Designing a Minibinder Against a DinB Family Protein: A Worked Example in Seventeen Mutants

The target is a DinB family protein from Bacteroidota, and the sequence shown may be only one of its domains. The binder is a minibinder of 77 residues. Both the structures and the binding outcomes described here are computed from models of the two chains together; none was measured.

Target sequence: MIDNCSENLRQLKELTEVINENDYKQKIDLLSGASIGQHIRHILEFYLCVFEGQIDGTINYDLRKRDIRIEEDPVFAAHTINNLLISLQLLPQKHVSISLQGNFKEEESEIDKIDTSLARELAYNLEHSIHHQALIKVALLYLNRGVLVDENFGVAPATVRFRKSILIEN

Starting design: GDDDDDDEELDELLRREEREEARELKAVMLTAAKEKITDPKIIQAAEDAYQNFHGFGFDEDLADIFREVLSALKESQ

Here is the predicted structure of the unmutated complex.
């Protein structure tokens, strides 16, 4: 799981290193006025919430910190990703129990608490990242910047492996 | 407790954010149809985004909208 998250974040870092600031910040009508930077901020803040929550064994994505610099500055986003990549390599390779907390109902109610694990939350963050990356790819194509990412950007690892297995079977 | 109820709540948490992401993709497809965006690369990327979601039986509106956009693309050919 750690290696999959790291590889996905490296692909995202590569984009942040080559995209210009104006494209990064541009409000895109096809994304309902969201920018590529807003989607990247959402990905990175969920990962940050995991590492910040590890200290006391509790994660609450509803209480995640929001940092506008990640949204507006692709260089700052790249540095944030580098820090996440370092943090991923420092994680324990054993099972770590975590309490996931939040308001999971649409109505205002008590905070719910759910037993989970570090590995399960990393798997969730990988899927969350892939979903946002797929929308980022749509945005890049809409801006005529498709060359900045490869064909596997925003595609689930299982789908990538399946596509490769078909090509190899000749 | 520590049985089926805990598993169900965890599934609901994961589905809450996935539903939000599906609503974003739905808005993308509705906007593409409204603006008559027929670029095959954009439509393929939206289809790839759609394929990332698990068990879409819970969002029939997204599936219907996706079929409408694909039909519009084919008719513009």
């Amino acid at each position: 799981m750690i290696d999959n998250c790291s590889e996905n974040l490296r692909q995202l870092k590569e984009l942040t290193e080559v995209i210009n600031e104006n494209d990064y910040k541009q409000k895109i009508d096809l994304l309902s006025g969201a920018s590529i930077g807003q989607h990247i901020r959402h990905i990175l803040e969920f990962y940050l919430c995991v590492f910040e929550g590890q200290i006391d064994g509790t994660i609450n994505y509803d209480l995640r910190k929001r940092d506008i610099r990640i949204e507006e500055d692709p260089v700052f986003a790249a540095h944030t990703i580098n820090n996440l990549l370092i943090s991923l390599q420092l994680l324990p390779q054993k099972h770590v129990s975590i309490s996931l907390q939040g308001n999971f109902k649409e109505e205002e109610s008590e905070i719910d608490k759910i037993d989970t694990s570090l590995a399960r939350e990393l798997a969730y963050n990988l899927e969350h990242s892939i979903h946002h990356q797929a929308l980022i790819k749509v945005a890049l194509l809409y801006l005529n910047r498709g060359v900045l990412v490869d064909e596997n950007f925003g595609v689930a690892p299982a789908t990538v492996r399946f596509r490769k297995s078909i090509l190899i079977e000749n | 407790g520590d049985d089926d109820d805990d598993d169900e709540e965890l599934d609901e948490l994961l589905r809450r954010e996935e539903r939000e992401e599906a609503r974003e993709l739905k808005a993308v497809m509705l906007t593409a149809a409204k603006e008559k965006i027929t670029d095959p690369k954009i439509i393929q990327a939206a289809e790839d985004a759609y394929q990332n979601f698990h068990g879409f039986g819970f969002d029939e509106d997204l599936a219907d909208i996706f079929r409408e956009v694909l039909s519009a693309l084919k008719e513009s050919q």

In the starting model, the binder laid its long first helix and its second helix across a surface built mostly from target helices. Near the start of helix 1, the binder's Leu13 and Leu14 met the target's Leu100, Phe104 and Tyr124, while Arg16 formed a salt bridge with Asp62. Further along, Leu25 packed against Leu135, and Val28 sat on the loop residues Leu30 and Leu31. On helix 2, the binder's Ile42 rested on the target's Leu141 and Tyr142, Asp48 formed a salt bridge with Arg163, and Asn52 hydrogen-bonded near His131 and Gly154. Each mutant below was compared with the current lead, meaning the best design up to that point.

1. The first mutant carried leucine 14 to glutamate and alanine 32 to tyrosine, both in helix 1. Predicted binding was far weaker, and the starting design remained the current lead. Leu14 had packed against the target's Tyr124, while Ala32 had only grazed Leu30. The mutant could not be placed reliably on the target, so its new contacts are unknown. A negative charge probably suits the surface beside Tyr124 poorly, but the pair does not show which mutation did the damage.

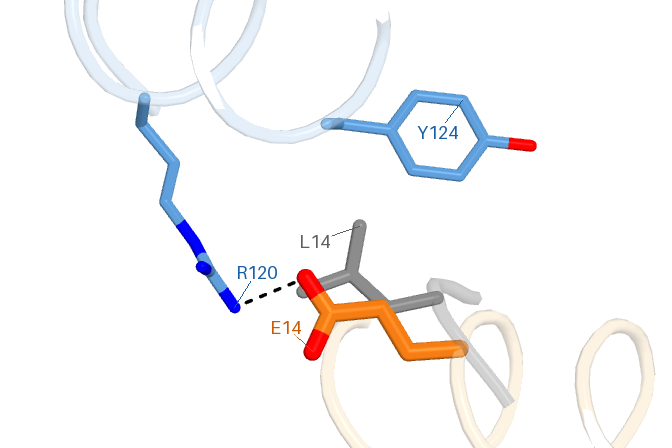
Leucine 14 to glutamate, with the old side chain in gray, the new one in orange and the target's Arg120 and Tyr124 in blue. Here and below, any dashes link polar atoms that lie close in one sampled model; only those that persist from model to model count as bonds in the text.

2. The next mutant changed two helix 2 residues, lysine 41 to leucine and phenylalanine 53 to asparagine. Predicted affinity was about the same, so the lead did not change. Leu41 packed on the target's Leu141 just as Lys41 had, perhaps because lysine's long carbon chain can already serve as a greasy surface. Phe53 had packed on His131, which Asn53 only grazed. Nearby, Glu21 lost its hydrogen bond to His131, while Glu24 gained one to the same residue and Glu17 gained one to His128.

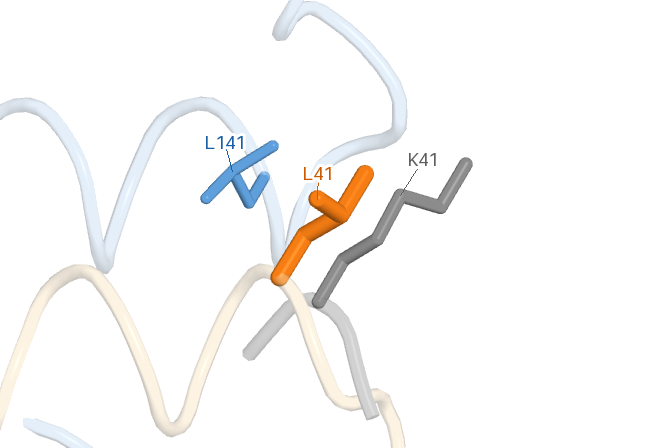
Lysine 41 to leucine, beside the target's Leu141.

3. This mutant combined leucine 25 to asparagine with alanine 27 to glycine, both in helix 1. The pair was predicted to be severely harmful, and the lead stood. Leu25 had packed against the target's Leu135, whereas Ala27 had made only slight contact with Ser32. No trustworthy placement of the mutant emerged. Replacing a greasy side chain with a polar one opposite Leu135 is a likely cause, although the glycine was not tested separately.

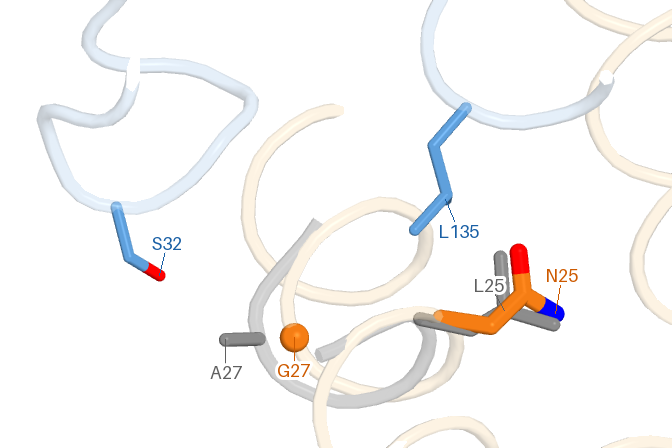
Leucine 25 to asparagine and alanine 27 to glycine, near the target's Ser32 and Leu135.

4. Here aspartate 6 became proline and valine 28 became isoleucine, again in helix 1. The mutant scored below the current lead in predicted binding, and the lead was kept. Asp6 had sat near the target's Asp115, a like charge; Pro6 lightly touched Ile114 instead. Ile28 kept Val28's packing on Leu30 and Leu31. Asp7 gained a salt bridge with Arg120, but Arg16 lost its hydrogen bond to the backbone of Asn103, Glu17 its packing on Tyr124, and Ile37 its packing on Leu30. Those scattered losses may account for the drop, but they cannot be assigned to either mutation.

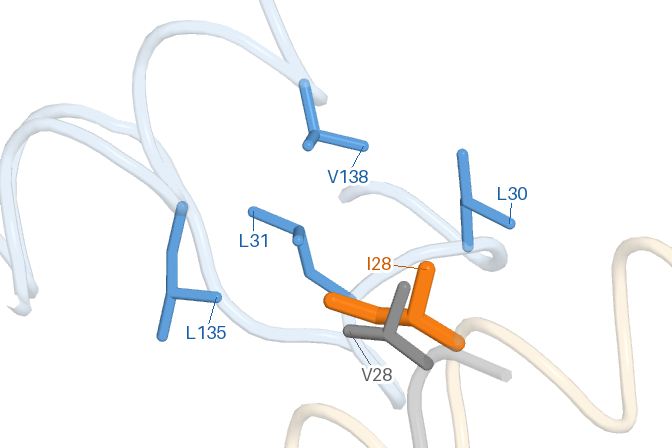
Valine 28 to isoleucine, among the target's Leu30, Leu31, Leu135 and Val138.

5. Glutamate 17 to leucine, in helix 1, was paired with phenylalanine 53 to tryptophan, in helix 2. Predicted affinity fell, and the lead was unchanged. Glu17 had packed against the target's Phe46, Tyr124 and His128; Leu17 kept only Tyr124. Trp53 still packed on His131, as Phe53 had. Leu10 and Leu13 gained packing on Thr116 and Ile114, while Glu21 exchanged its packing on His131 for a hydrogen bond to His128. With gains and losses so mixed, the contacts do not clearly explain the result.

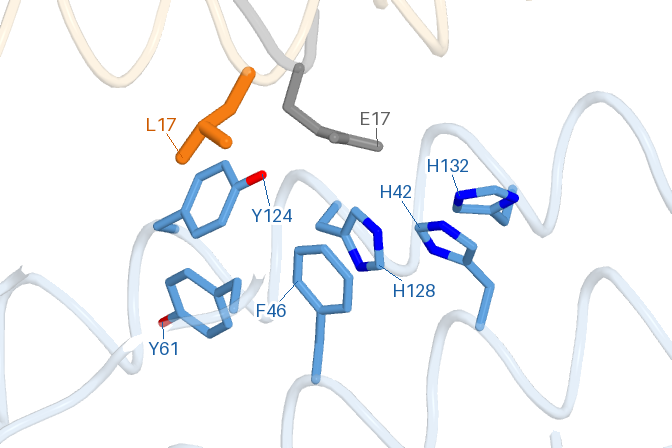
Glutamate 17 to leucine, facing the target's His42, Phe46, Tyr61, Tyr124, His128 and His132.

6. Two helix 2 positions changed next, isoleucine 42 to tyrosine and asparagine 52 to aspartate. Together they were predicted to diminish binding drastically, so neither was carried forward. Ile42 had packed on the target's Leu141 and Tyr142. Asn52 had made a hydrogen bond to His131 through its own backbone, and another through its side chain to the backbone of Gly154. The mutant had no dependable pose. Tyrosine's extra bulk or aspartate's added charge could be at fault, and the pair cannot separate them.

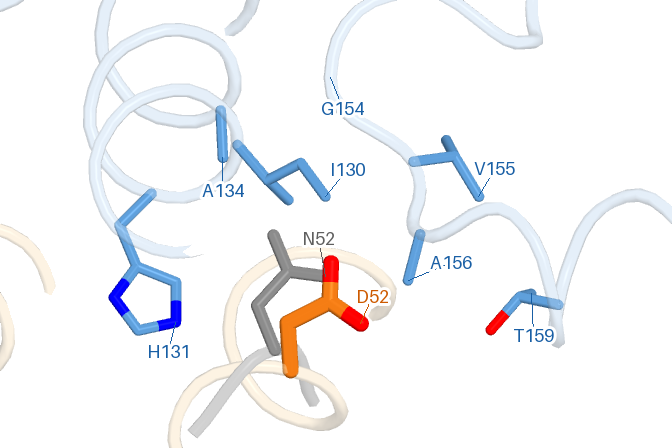
Asparagine 52 to aspartate, near the target's Ile130, His131, Ala134, Gly154, Val155, Ala156 and Thr159.

7. The neighbors in helix 1 were changed together, glutamate 17 to phenylalanine and glutamate 18 to glutamine. The mutant was predicted to be harmless but no improvement, and the lead stayed in place. Phe17 exchanged Glu17's packing on the target's Phe46 and His128 for packing on Tyr61, and kept Tyr124. Residue 18 had no lasting contact before or after. Glu24 gained a hydrogen bond to His131, whereas Glu21 lost one and Phe53 lost its packing there. An aromatic ring among these aromatic neighbors plausibly made up for what Glu17 had offered.

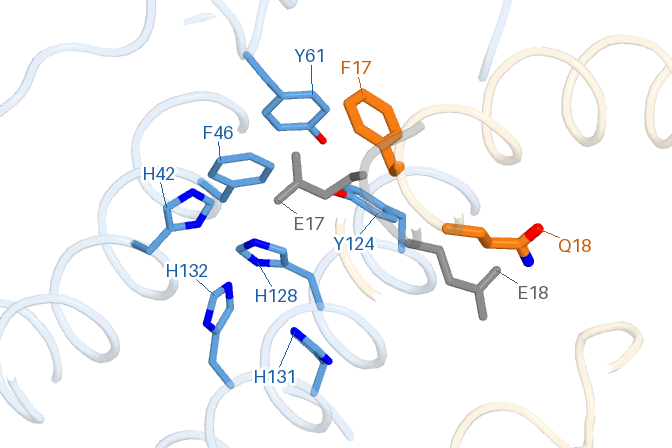
Glutamate 17 to phenylalanine and glutamate 18 to glutamine, near the target's His42, Phe46, Tyr61, Tyr124, His128, His131 and His132.

8. This mutant had glutamate 17 to alanine in helix 1 and isoleucine 42 to valine in helix 2. Its predicted binding was much weaker, and the lead was retained. Glu17 had packed on the target's Phe46, Tyr124 and His128, and Ile42 on Leu141 and Tyr142. The model gave no reliable pose from which to read new contacts. Both mutations shorten a side chain, so lost packing is a reasonable suspicion, with the share of each unknown.

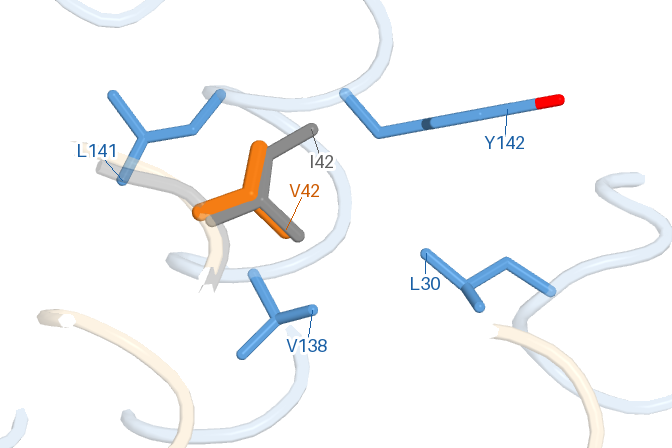
Isoleucine 42 to valine, beside the target's Leu30, Val138, Leu141 and Tyr142.

9. Alanine 32 to histidine, in helix 1, was joined by alanine 46 to serine, in helix 2. Predicted affinity collapsed, leaving the starting design still in the lead. Both alanines had been marginal, Ala32 brushing the target's Leu30 and Ala46 brushing Val138. Again the mutant could not be positioned with confidence. A larger side chain at position 32 may crowd the nearby loop, but the serine was present too, so the cause remains open.

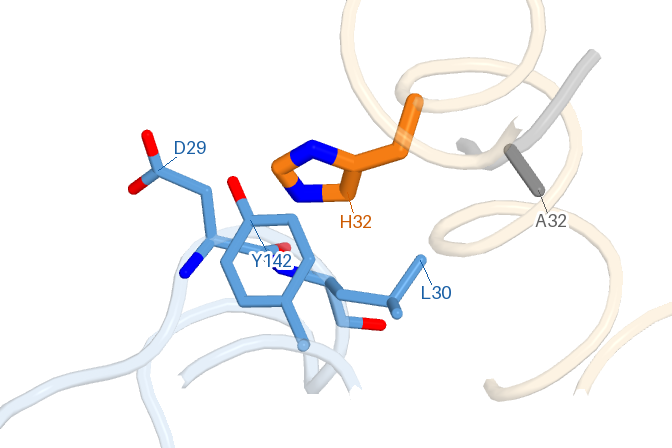
Alanine 32 to histidine, laid onto the earlier design's pose near the target's Asp29, Leu30 and Tyr142.

10. Two acidic residues of helix 1 were replaced, glutamate 21 with leucine and glutamate 35 with lysine. Predicted binding was stronger, and this mutant became the current lead. Glu21 had hydrogen-bonded to and packed on the target's His131; Leu21 packed on His132 instead. Glu35 had sat close to Asp29, a like charge, whereas Lys35 formed a salt bridge with Asp29 and packed on Tyr142. Glu18 also gained contacts with Tyr124 and His131, while Glu17 lost its packing on Tyr124. Turning a repulsion into an attraction at position 35 is an appealing explanation, but the leucine may have contributed as well.

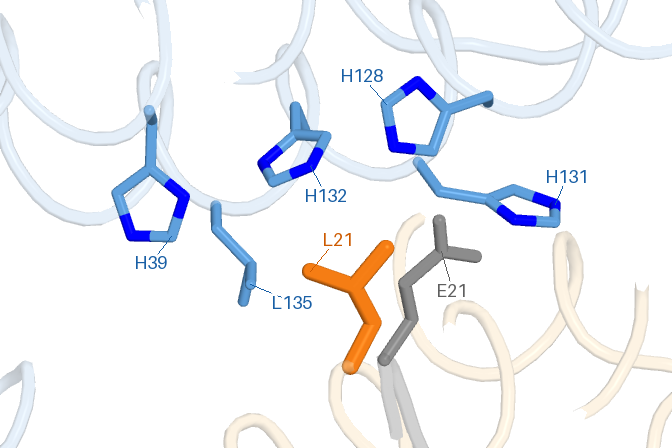
Glutamate 21 to leucine, near the target's His39, His128, His131, His132 and Leu135.

11. On the new lead, aspartate 6 became proline and glutamate 17 became leucine. Predicted affinity barely moved, and the lead was kept. Pro6 made only light contact with the target's Asp115 and Arg120. Glu17 had hydrogen-bonded to His42 and His128 and packed on Phe46 and His128; Leu17 packed on Tyr124 and His128. Asp7 gained a salt bridge with Arg120 and Leu21 gained packing on His131, but Glu18 lost its contacts with Tyr124 and His131, and Asn52 its backbone hydrogen bond to His131. The gains and losses may simply have offset each other.

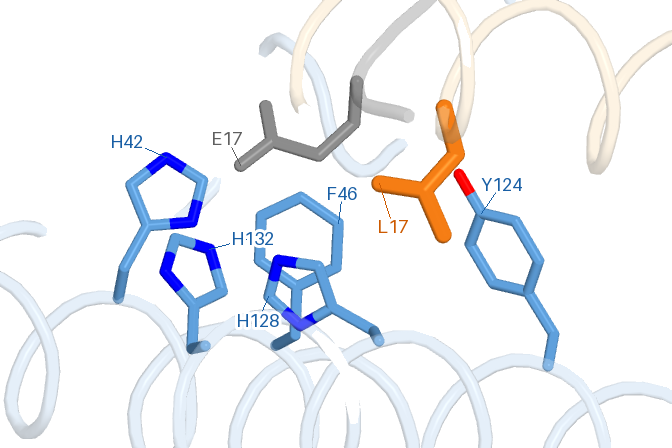
Glutamate 17 to leucine in the new lead, near the target's His42, Phe46, Tyr124, His128 and His132.

12. In helix 2, glutamine 44 was changed to glutamate and aspartate 48 to glutamine. The mutant scored level with the current lead in predicted binding, so the lead stood. Gln44 had only grazed the target's Arg163, and Glu44 made no lasting contact. Asp48 had formed a salt bridge with Arg163 and packed on Val155; Gln48 kept the packing and replaced the salt bridge with a hydrogen bond. That remaining polar link may be why little was lost, even though Ala45 gave up its packing on Lys137.

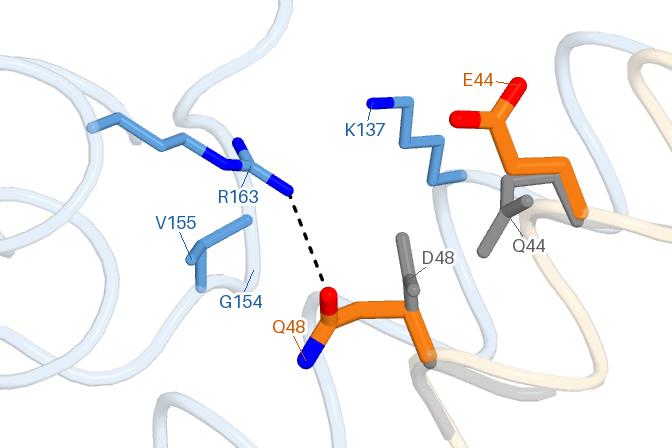
Aspartate 48 to glutamine and glutamine 44 to glutamate, near the target's Lys137, Gly154, Val155 and Arg163.

13. Helix 1 then received glutamate 17 to lysine and leucine 25 to glutamine. This was predicted to be strongly harmful, and the lead did not change. Glu17 had hydrogen-bonded to the target's His42 and His128 and packed on Phe46 and His128, while Leu25 had packed on Leu135. The mutant lacked a credible pose. As with the asparagine tried earlier at position 25, a polar side chain opposite Leu135 is a plausible cause, though the lysine came with it.

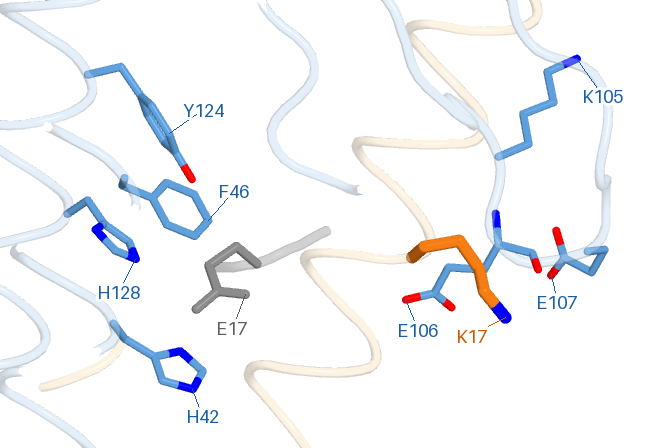
Glutamate 17 to lysine, laid onto the earlier design's pose near the target's Phe46, Lys105, Glu106, Tyr124 and His128.

14. The following mutant paired leucine 13 to methionine, in helix 1, with alanine 46 to isoleucine, in helix 2. It was predicted to boost binding, and it replaced the current lead. Leu13 had packed on the target's Phe104, but Met13 held no lasting contact. Ala46 had merely brushed Val138, whereas Ile46 packed firmly on it. Leu25 lost its packing on Leu135. The larger greasy side chain at position 46 is the likelier source of the gain, although the two mutations were never separated.

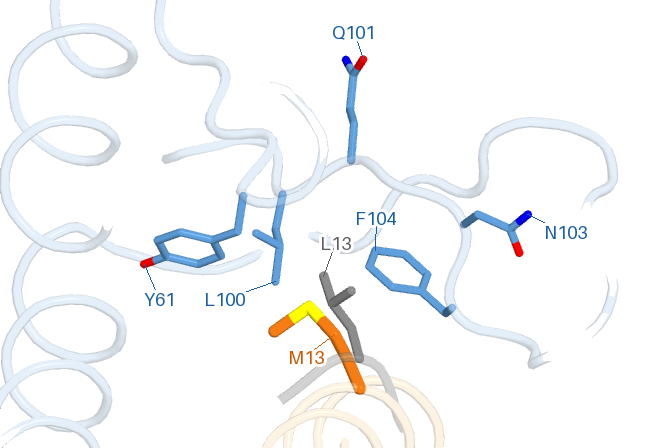
Leucine 13 to methionine, near the target's Tyr61, Leu100, Gln101, Asn103 and Phe104.

15. Leucine 14 to glutamine, in helix 1, was tested with serine 71 to glutamate, in helix 3. Predicted binding was essentially unchanged, and the lead remained. Leu14 no longer had a lasting contact in this lead; Gln14 hydrogen-bonded to the target's Glu121 and packed on Tyr124. Residue 71 stayed clear of the target throughout. Leu10 gained packing on Ile114, but Asp6 came close to the like-charged Asp115, and Arg16 lost its hydrogen bond to the backbone of Asn103. Those drawbacks may have cancelled the new contacts.

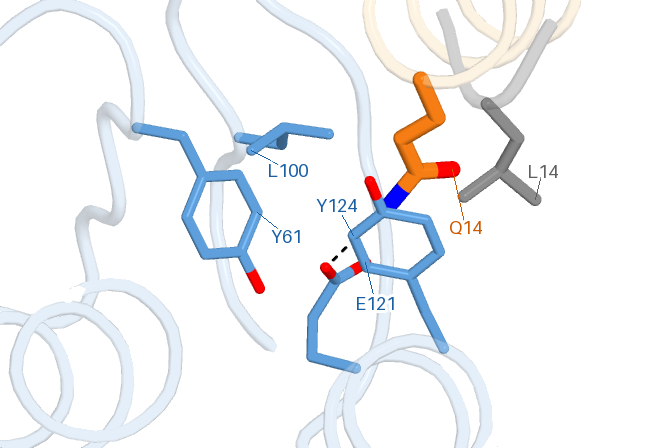
Leucine 14 to glutamine, near the target's Tyr61, Leu100, Glu121 and Tyr124.

16. Two acidic residues in helix 1 became basic, glutamate 12 to arginine and glutamate 17 to lysine. The change was predicted to be neutral, and the lead was kept. Residue 12 touched nothing lasting in either form. Glu17 had hydrogen-bonded to the target's His42 and His128 and packed on Phe46 and His128; Lys17 retained only the packing on Phe46. The hydrogen bonds therefore seem to have contributed little to the prediction.

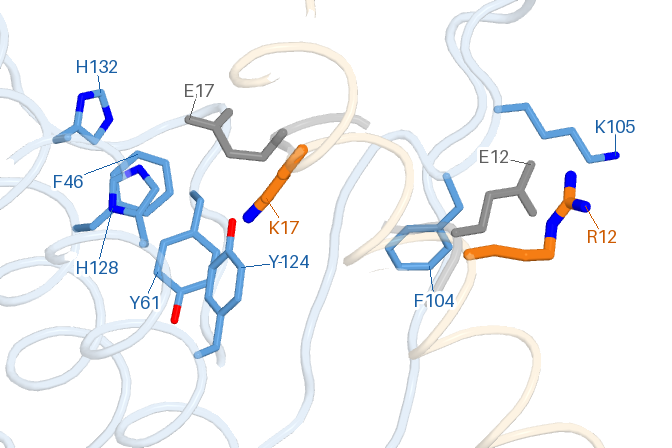
Glutamate 17 to lysine and glutamate 12 to arginine, near the target's Phe46, Tyr61, Phe104, Lys105, Tyr124, His128 and His132.

17. The last mutant carried methionine 13 to phenylalanine and glutamate 18 to arginine, both in helix 1. Predicted affinity neither rose nor fell appreciably, so the lead was retained. Phe13 packed on the target's Tyr61, Leu100 and Tyr124, where Met13 had held nothing. Arg18 gave up Glu18's hydrogen bond to His131 for a salt bridge with Glu127. Glu17, however, lost its hydrogen bonds to His42 and His128 and its packing on His128, which may have offset the new contacts.

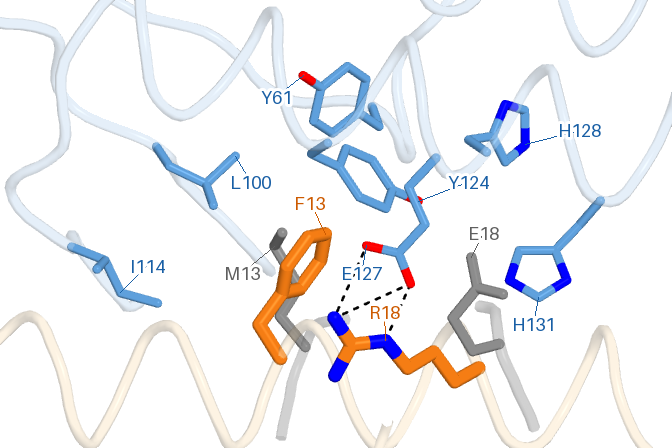
Methionine 13 to phenylalanine and glutamate 18 to arginine, near the target's Tyr61, Leu100, Ile114, Tyr124, Glu127, His128 and His131.

The best design overall was therefore the mutant from trial 14. It carries four mutations: leucine 13 to methionine, glutamate 21 to leucine, glutamate 35 to lysine and alanine 46 to isoleucine. Its predicted binding is far stronger than that of the starting design, and its modeled interface is confident.

Final design: GDDDDDDEELDEMLRREERELARELKAVMLTAAKKKITDPKIIQAIEDAYQNFHGFGFDEDLADIFREVLSALKESQ

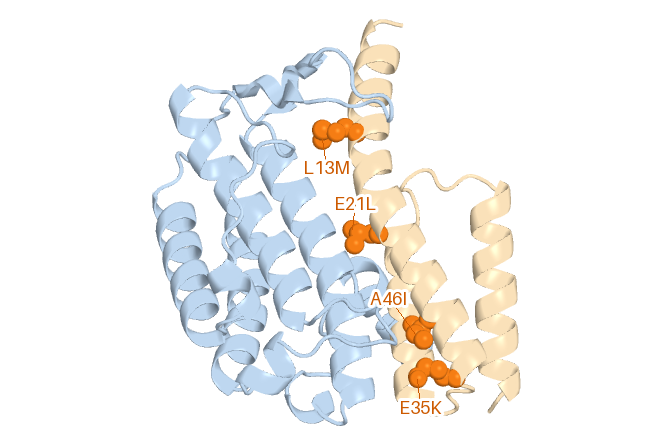
The whole final complex, with the target in pale blue, the binder in pale orange and the side chains that differ from the start as orange spheres.

What the predictions favor for this target is a greasy core with well-matched charges around it. The core lies where the binder's Val28, Ile37, Ile42 and Ile46 meet the target's Leu30, Leu31, Val138, Leu141 and Tyr142. Position 46 appears to reward a larger greasy side chain, and position 42 is best left as isoleucine, since tyrosine and valine each appeared in a much weaker mutant. Position 25 should stay leucine: both polar replacements coincided with large losses, and the lysine 17 that accompanied one of them was harmless in a later lead. Position 32 is best kept small, though neither bulky replacement was tested alone.

Among the charges, a basic residue at position 35 suits the target's Asp29, and an acid at position 48 suits Arg163, with glutamine a workable substitute. Leucine at position 21 is favored, but it was tested only alongside lysine 35. Asn52 is worth keeping for its hydrogen bonds, although the evidence against aspartate there is shared with tyrosine 42.

Other positions look forgiving. Position 17 accepted leucine, phenylalanine and lysine without loss in at least one pairing, while alanine there remains doubtful. Position 13 tolerated leucine, methionine and phenylalanine, and position 18 tolerated glutamine and arginine. At position 14, glutamine was harmless, but glutamate is best avoided. Above all, the predictions advise against placing polar groups opposite Leu135 or like charges beside Asp29.